# Side-chain swaps in a minibinder against a CheW-like protein

The binder covers a largely hydrophobic surface of a CheW-like domain-containing protein from Gammaproteobacteria. The patch is formed by strands, a helix and several loops, one of which carries two adjacent aspartates. The 66-residue minibinder lays its second and third helices across it. All complexes here are modeled, and the binding outcomes drawn from them are predictions, not measurements.

Target sequence: MSSNASAAYIKLAEYNQRCREQAKDLPMQQDAVSYWSGVGFVLDGKKYVAPLDEVSEILSVPAYTRIPGARSWMKGVANVRGRLMTVMDLSGFLEKSSPVQEKRRRLLVLDQDDLYTGMAVDEVLGMQHFPIDEFVESLPVSDTSVTNFVRGAYRREGEYWSVFSLTRLAEDPRFMQVARTG

Starting binder: SDEEKEIEKKLAEQVEKAAEKGDKSLGIKANIAYVLFKGVMKNPSKELEEFYDMIADIIEERMKKQ

Predicted complex (target, then binder):
Amino acid sequence: MSSNASAAYIKLAEYNQRCREQAKDLPMQQDAVSYWSGVGFVLDGKKYVAPLDEVSEILSVPAYTRIPGARSWMKGVANVRGRLMTVMDLSGFLEKSSPVQEKRRRLLVLDQDDLYTGMAVDEVLGMQHFPIDEFVESLPVSDTSVTNFVRGAYRREGEYWSVFSLTRLAEDPRFMQVARTG
Amino acid sequence: SDEEKEIEKKLAEQVEKAAEKGDKSLGIKANIAYVLFKGVMKNPSKELEEFYDMIADIIEERMKKQ
Repeated sequence: MSSNASAAYIKLAEYNQRCREQAKDLPMQQDAVSYWSGVGFVLDGKKYVAPLDEVSEILSVPAYTRIPGARSWMKGVANVRGRLMTVMDLSGFLEKSSPVQEKRRRLLVLDQDDLYTGMAVDEVLGMQHFPIDEFVESLPVSDTSVTNFVRGAYRREGEYWSVFSLTRLAEDPRFMQVARTG
Repeated sequence: SDEEKEIEKKLAEQVEKAAEKGDKSLGIKANIAYVLFKGVMKNPSKELEEFYDMIADIIEERMKKQ
């Protein structure tokens, strides 16, 4: 059973982006607020937000086929509406464990440059909006495993939401090493 | 078998070409194809073979565009 809420969520976010851009073209007062939007998720007890344009959909973990001999974080492959999707365990890739049963985890799906991959996270918190001026480029980094993928954070209500780039993750050389280690 | 060695060599060449071009998507696909191939050889199943065929076709089409 697939959920249509994920696709509708992404399409609504795209609509909201266009509305904000069109509002900038109107003869309005100069006090307009600019927002940045992303998909909130939890990994290892910490809150992250993925850029909205990097998440094409959010899925439940599908029935996937295990690949014998693959790295543990490369869970397998699935046929999603006729397309081959790789399913990866983001926690395992970052050398972490997840307290959440796999069937309760959700996938953030990256669909770019003919790469169609679902990345399992502990929890999806839905779309998050932040005023652009609440962005902080540097944070005290307590978790070196994510440093290369975090582009900064948004502060909101006493919390920091680290901006986690899925495209930067997909560019990591380790992401390509699934088949090259003998 | 000689057939297995030839296929592994071809897949390794695809990974190498992807690295030379900086084509990360092709590189990931070739690595997945390699692992699927090894999986089919170790524990054959129709399901694994179908996925291998799918990824092999995807790689072939992407290489034609380049």

Each variant is made from the template, the best design so far, and compared with it. Swaps are always in the binder. Thr65 and all residues numbered above 66 belong to the target, and the others named, including Lys65, belong to the binder.

## N31I/V35M

On helix 2, Asn31 hydrogen-bonds to the target's Met176 backbone, and Val35 rests against Ile67, Ala70, Val178 and Ala179. With N31I/V35M, this is likely a far poorer binder than the starting design. The model finds no reliable placement for it, so contacts cannot explain the drop.

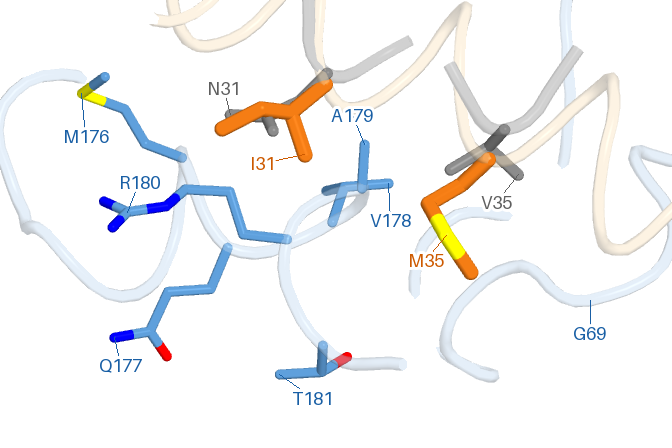
N31I/V35M overlaid on the template's pose near target Met176, Val178 and Ala179, with old side chains gray, new ones orange and target residues blue. Here and below, any dashes link polar atoms that lie close in one sampled model; some don't hold up in repeat predictions, and the text doesn't count them.

## K29Y/V35L

Lys29, also on helix 2, hydrogen-bonds to the target's Asp114 backbone, while Val35 sits between the loops bearing Ile67 and Val178. K29Y/V35L is expected to raise affinity greatly, and the variant becomes the template. Tyr29 keeps the bond, adds another to the Tyr116 backbone and lies against Leu115, while Leu35 extends to Gly69. Binder Lys65 also gains a salt bridge to Asp114. Both larger side chains probably fill the site better, though their contributions cannot be separated.

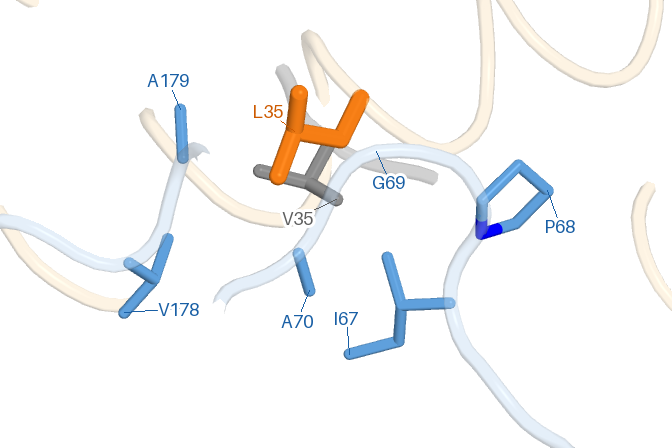
V35L among target Ile67, Gly69, Ala70, Val178 and Ala179.

## I55S/R62E

On helix 3, Ile55 grazes target Leu84, and Arg62 forms salt bridges with Asp113 and Asp114 and a hydrogen bond to the Asp113 backbone. Following I55S/R62E, the design is predicted to bind much less tightly. Glu62 puts a negative charge beside Asp114, plausibly turning attraction into repulsion. Ser55 remains marginal to the interface.

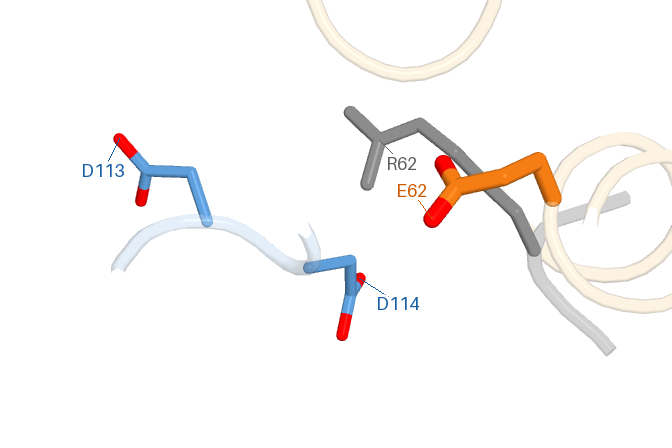
R62E beside target Asp113 and Asp114.

## Y29F/I58G

Tyr29 bonds to the target backbone at Asp114 and Tyr116, and Ile58 on helix 3 touches Leu84. In the model, Y29F/I58G appears to compromise binding severely. The binder shifts, Phe29 settles against Val77, Leu84 and Thr86, and hydrogen bonds elsewhere are lost. Removing the hydroxyl may release an anchor, and glycine may also loosen helix 3.

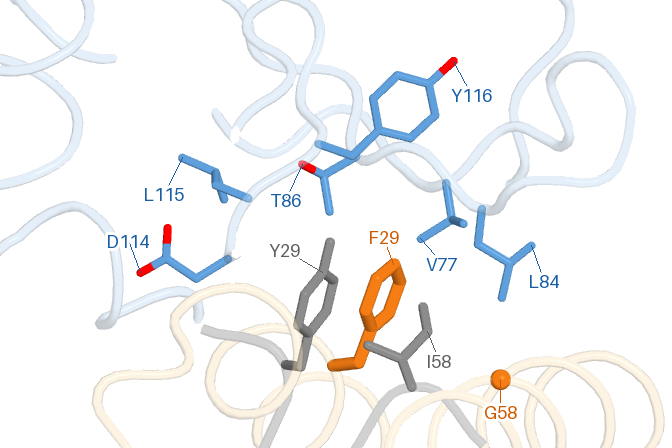
Y29F/I58G with target Val77, Leu84, Asp114 and Tyr116.

## N31S/F51I

Asn31 bonds to target Met176, while Phe51 on helix 3 spans Thr65, Val77, Ala78, Asn79 and Leu84. The N31S/F51I variant is predicted to be on par with the template, which stays in place. Ser31 only brushes the target, and Ile51 retains Thr65 and Val77. A small polar residue at 31 and a smaller hydrophobic one at 51 seem adequate, at least together.

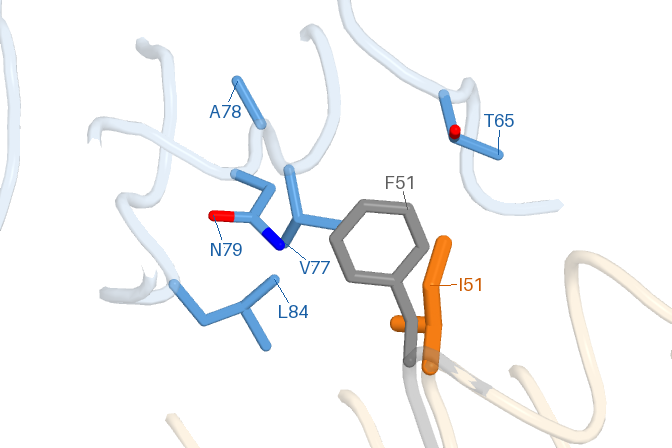
F51I against target Thr65, Val77 and Leu84.

## S25A/E61K

Ser25 on helix 2 hydrogen-bonds to the target's Asp113 backbone, whereas Glu61 on helix 3 has no lasting contact. S25A/E61K is expected to raise affinity, and both swaps enter the template. Ala25 just skims Asp113 and Leu115, and Lys61 finds no partner, so direct contacts do not explain the gain. Alanine's preference for helices or a more positive charge near the acidic loop might contribute.

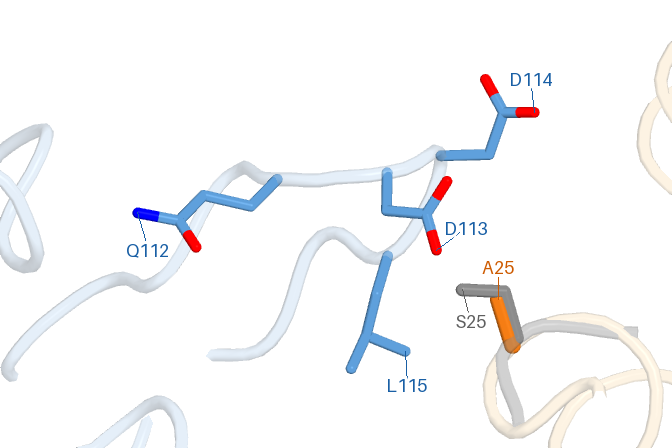
S25A near target Asp113, Asp114 and Leu115.

## Y29V/E47T

Tyr29 holds the target's Asp114 to Tyr116 segment, and Glu47 on helix 3 hydrogen-bonds to Thr65. After Y29V/E47T, the design is predicted to bind far less tightly. No dependable pose emerges, perhaps because neither short, branched side chain can replace the original hydrogen bonds.

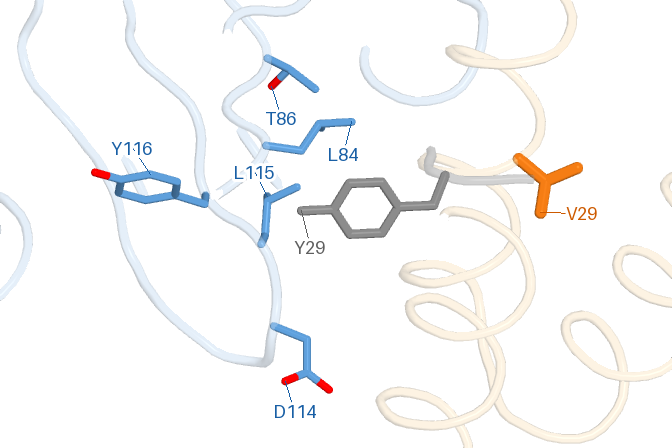
Y29V overlaid on the template's pose near target Asp114, Leu115 and Tyr116.

## A25K/L36F

Ala25 lies at the edge of target Asp113 and Leu115, and Leu36 on helix 2 touches Ile67. A25K/L36F appears to weaken computed binding sharply. Lys25 now presses against both neighbors and Phe36 adds Pro68 and Val77, but binder Leu48 loses Pro68 and Asn31 loses Val178. The extra bulk may disturb the surrounding fit.

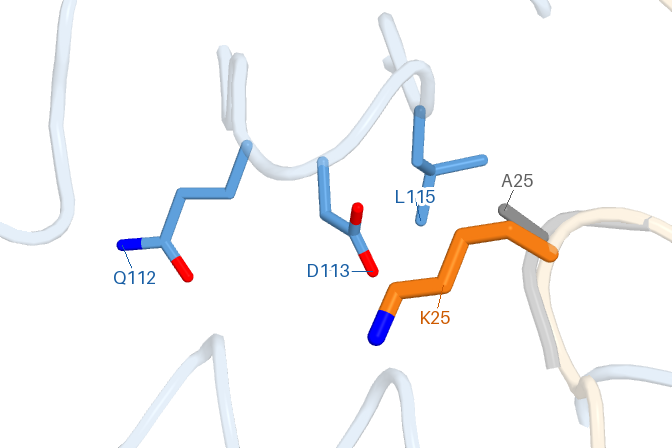
A25K beside target Gln112, Asp113 and Leu115.

## E47D/R62N

Glu47 bonds to target Thr65, and Arg62 pairs with Asp113 and Asp114. E47D/R62N gives a poorer predicted binder than the template. Both replacements hardly reach their partners, suggesting that length matters at these positions, along with charge at 62.

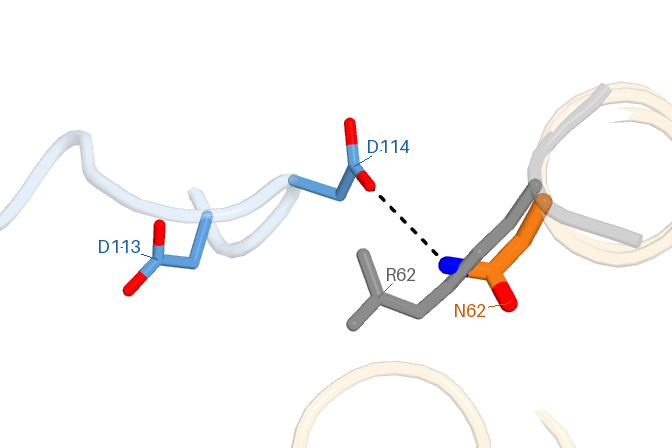
R62N with target Asp113 and Asp114.

## L35I/R62Y

Leu35 nestles between the target's Ile67 and Val178 loops, while Arg62 engages the aspartate pair. L35I/R62Y is expected to lower affinity greatly. Ile35 loses Gly69, and Tyr62 leans on Asp114 without forming salt bridges. The missing charge is a likely cause, although altered branching at 35 could add to it.

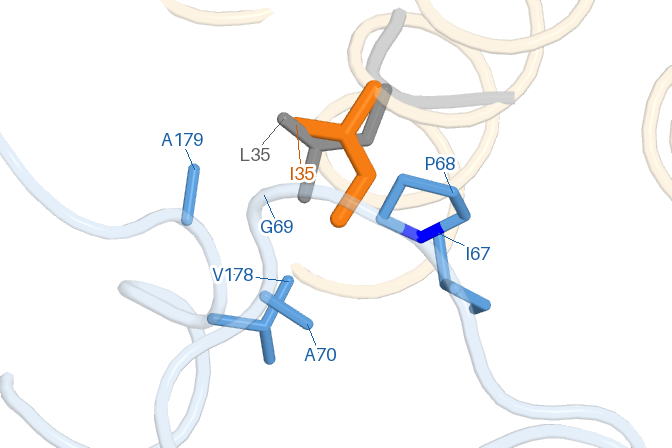
L35I among target Ile67, Gly69, Ala70 and Val178.

## F51L/I55K

Phe51 covers the target patch around Val77 and Leu84, and Ile55 also rests on Leu84 in this template. Following F51L/I55K, modeled binding is much weaker. The variant cannot be placed with confidence. Since isoleucine is tolerated at 51 alongside N31S, a charge beside Leu84 is the stronger suspect, though neither swap is tested alone.

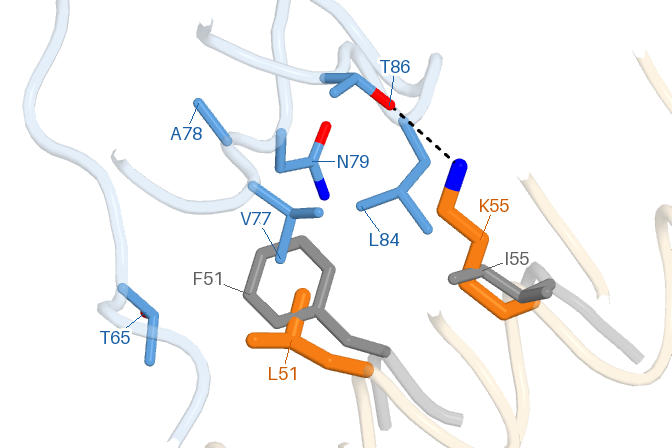
F51L/I55K with target Val77, Leu84 and Thr86.

## I28L/M63K

Ile28 on helix 2 contacts target Leu115, Phe175 and Met176, while Met63 on helix 3 has no consistent target partner. In the model, I28L/M63K appears to boost binding, and the variant becomes the template. Leu28 keeps only Phe175, binder Ala25 settles onto Leu115, and Lys63 stays uninvolved. The contacts offer no clear explanation, though leucine may suit the helix better.

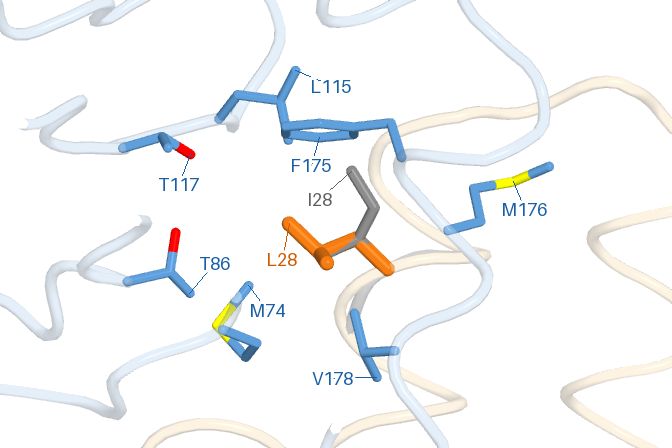
I28L near target Leu115, Phe175 and Met176.

## A25Q/K65S

Ala25 rests on target Leu115, and binder Lys65, near the end of helix 3, forms a salt bridge with Asp114. With A25Q/K65S, the prediction is a far poorer binder. Gln25 still meets Leu115, but Ser65 cannot keep the bridge. That loss may be responsible, possibly together with crowding at 25.

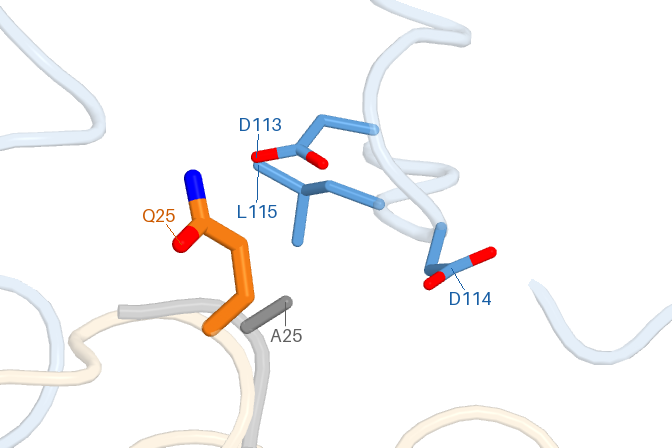
A25Q beside target Asp113, Asp114 and Leu115.

## I32A/F51N

Ile32 on helix 2 touches target Ile67, and Phe51 covers the patch around Val77. I32A/F51N is expected to reduce affinity steeply. Ala32 scarcely reaches the target. Asn51 hydrogen-bonds to Thr65 and keeps Val77, but gives up Ala78, Asn79 and Leu84. The new bond probably cannot repay the lost hydrophobic burial.

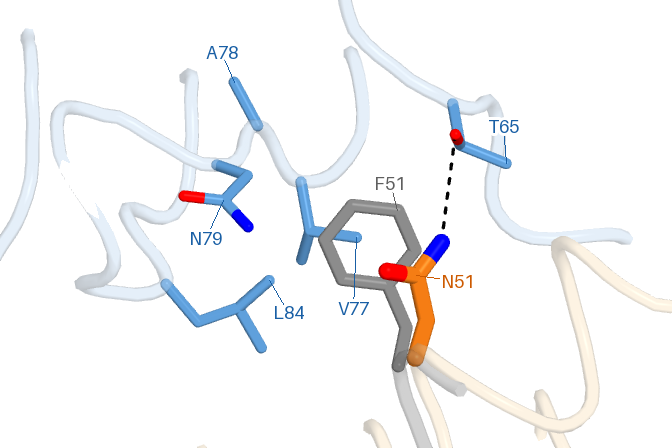
F51N against target Thr65, Val77, Asn79 and Leu84.

## N31A/V40I

Asn31 bonds to the target's Met176 backbone, while Val40, further along helix 2, makes no persistent contact. After N31A/V40I, the design is predicted to bind much less tightly. Neither new residue engages the target. Given the earlier tolerance of serine, position 31 may need polarity, although Ile40 could instead disturb the binder's own fold.

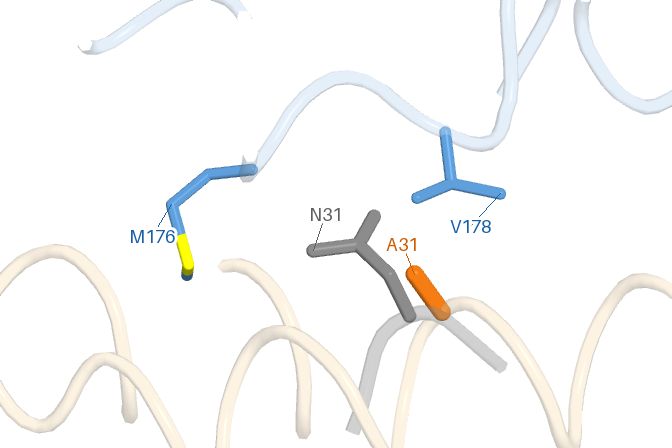
N31A near target Met176 and Val178.

## K24Y/N31G

Lys24, at the start of helix 2, lies against target Ala170 and Glu171, and Asn31 bonds to Met176. K24Y/N31G appears to damage modeled binding badly. There is no trustworthy pose to interpret, but glycine removes a polar side chain and may destabilize the helix.

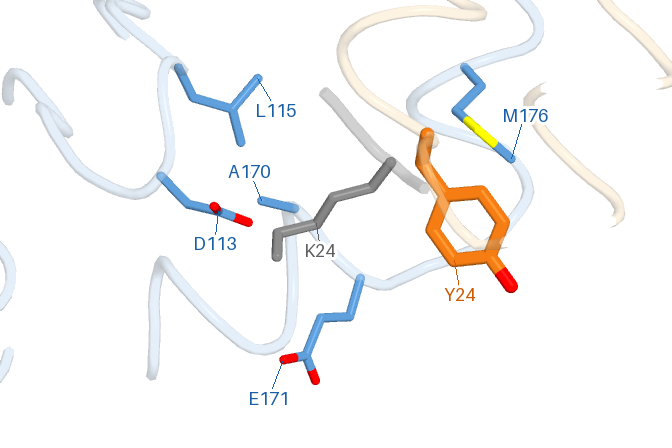
K24Y overlaid on the template's pose near target Ala170, Glu171 and Met176.

## L35Y/E47K

Leu35 contacts target Ile67, Gly69, Ala70, Val178 and Ala179, and Glu47 bonds to Thr65. L35Y/E47K yields a much poorer predicted binder. Tyr35 retains only Ala179, and Lys47 loses the hydrogen bond. The ring is probably too large for the niche between the loops.

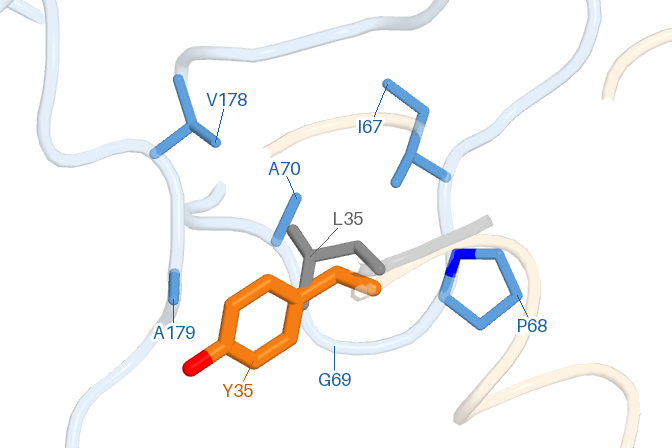
L35Y with target Ile67, Ala70, Val178 and Ala179.

## L28W/F51I

Leu28 touches target Phe175, and Phe51 lies over Thr65, Val77 to Asn79 and Leu84. L28W/F51I is expected to lower affinity greatly. Trp28 adds Trp73, Met74, Leu115 and Val178 and hydrogen-bonds to Thr86, while Ile51 loses Ala78 and Asn79. Binder Ala25 and Met54 also come away from Leu115 and Arg83, respectively. Because F51I is tolerated in an earlier pairing, tryptophan's bulk is the likelier problem despite its added contacts.

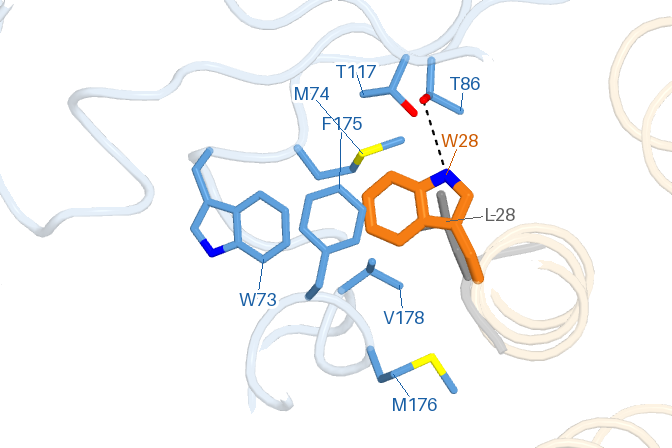
L28W among target Trp73, Met74, Thr86 and Phe175.

## The resulting design and the target's preferences

The best design overall is the I28L/M63K variant, which also carries K29Y/V35L and S25A/E61K. Its predicted binding is far better than that of the starting design, and its interface is modeled with confidence.

Final binder: SDEEKEIEKKLAEQVEKAAEKGDKALGLYANIAYLLFKGVMKNPSKELEEFYDMIADIIEKRKKKQ

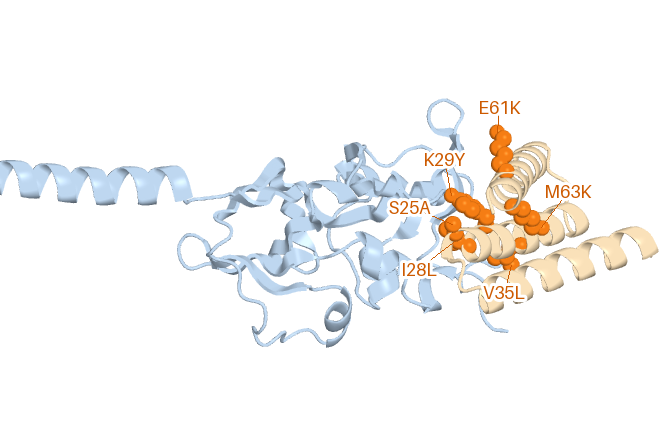
The whole final complex, with the target pale blue, the binder pale orange and side chains that differ from the start as orange spheres.

On binder helix 2, the predictions favor tyrosine at 29 to bond with the target's Asp114 and Tyr116 backbone, and leucine at 35 to fit between the loops. Around these they favor a small residue at 25, medium aliphatic side chains at 28, 32 and 36, and asparagine or possibly serine at 31.

On helix 3, they favor glutamate at 47 to reach target Thr65, hydrophobic residues at 51 and 55 over the Val77 and Leu84 patch, and long, positive side chains at 62 and 65 facing Asp113 and Asp114.

Since all swaps come in pairs, these preferences are inferences. The predictions argue against negative charge beside the aspartates, polar residues over the hydrophobic patch, glycine within the helices, and extra bulk at 25, 28, 35 or 36, even where it adds contacts.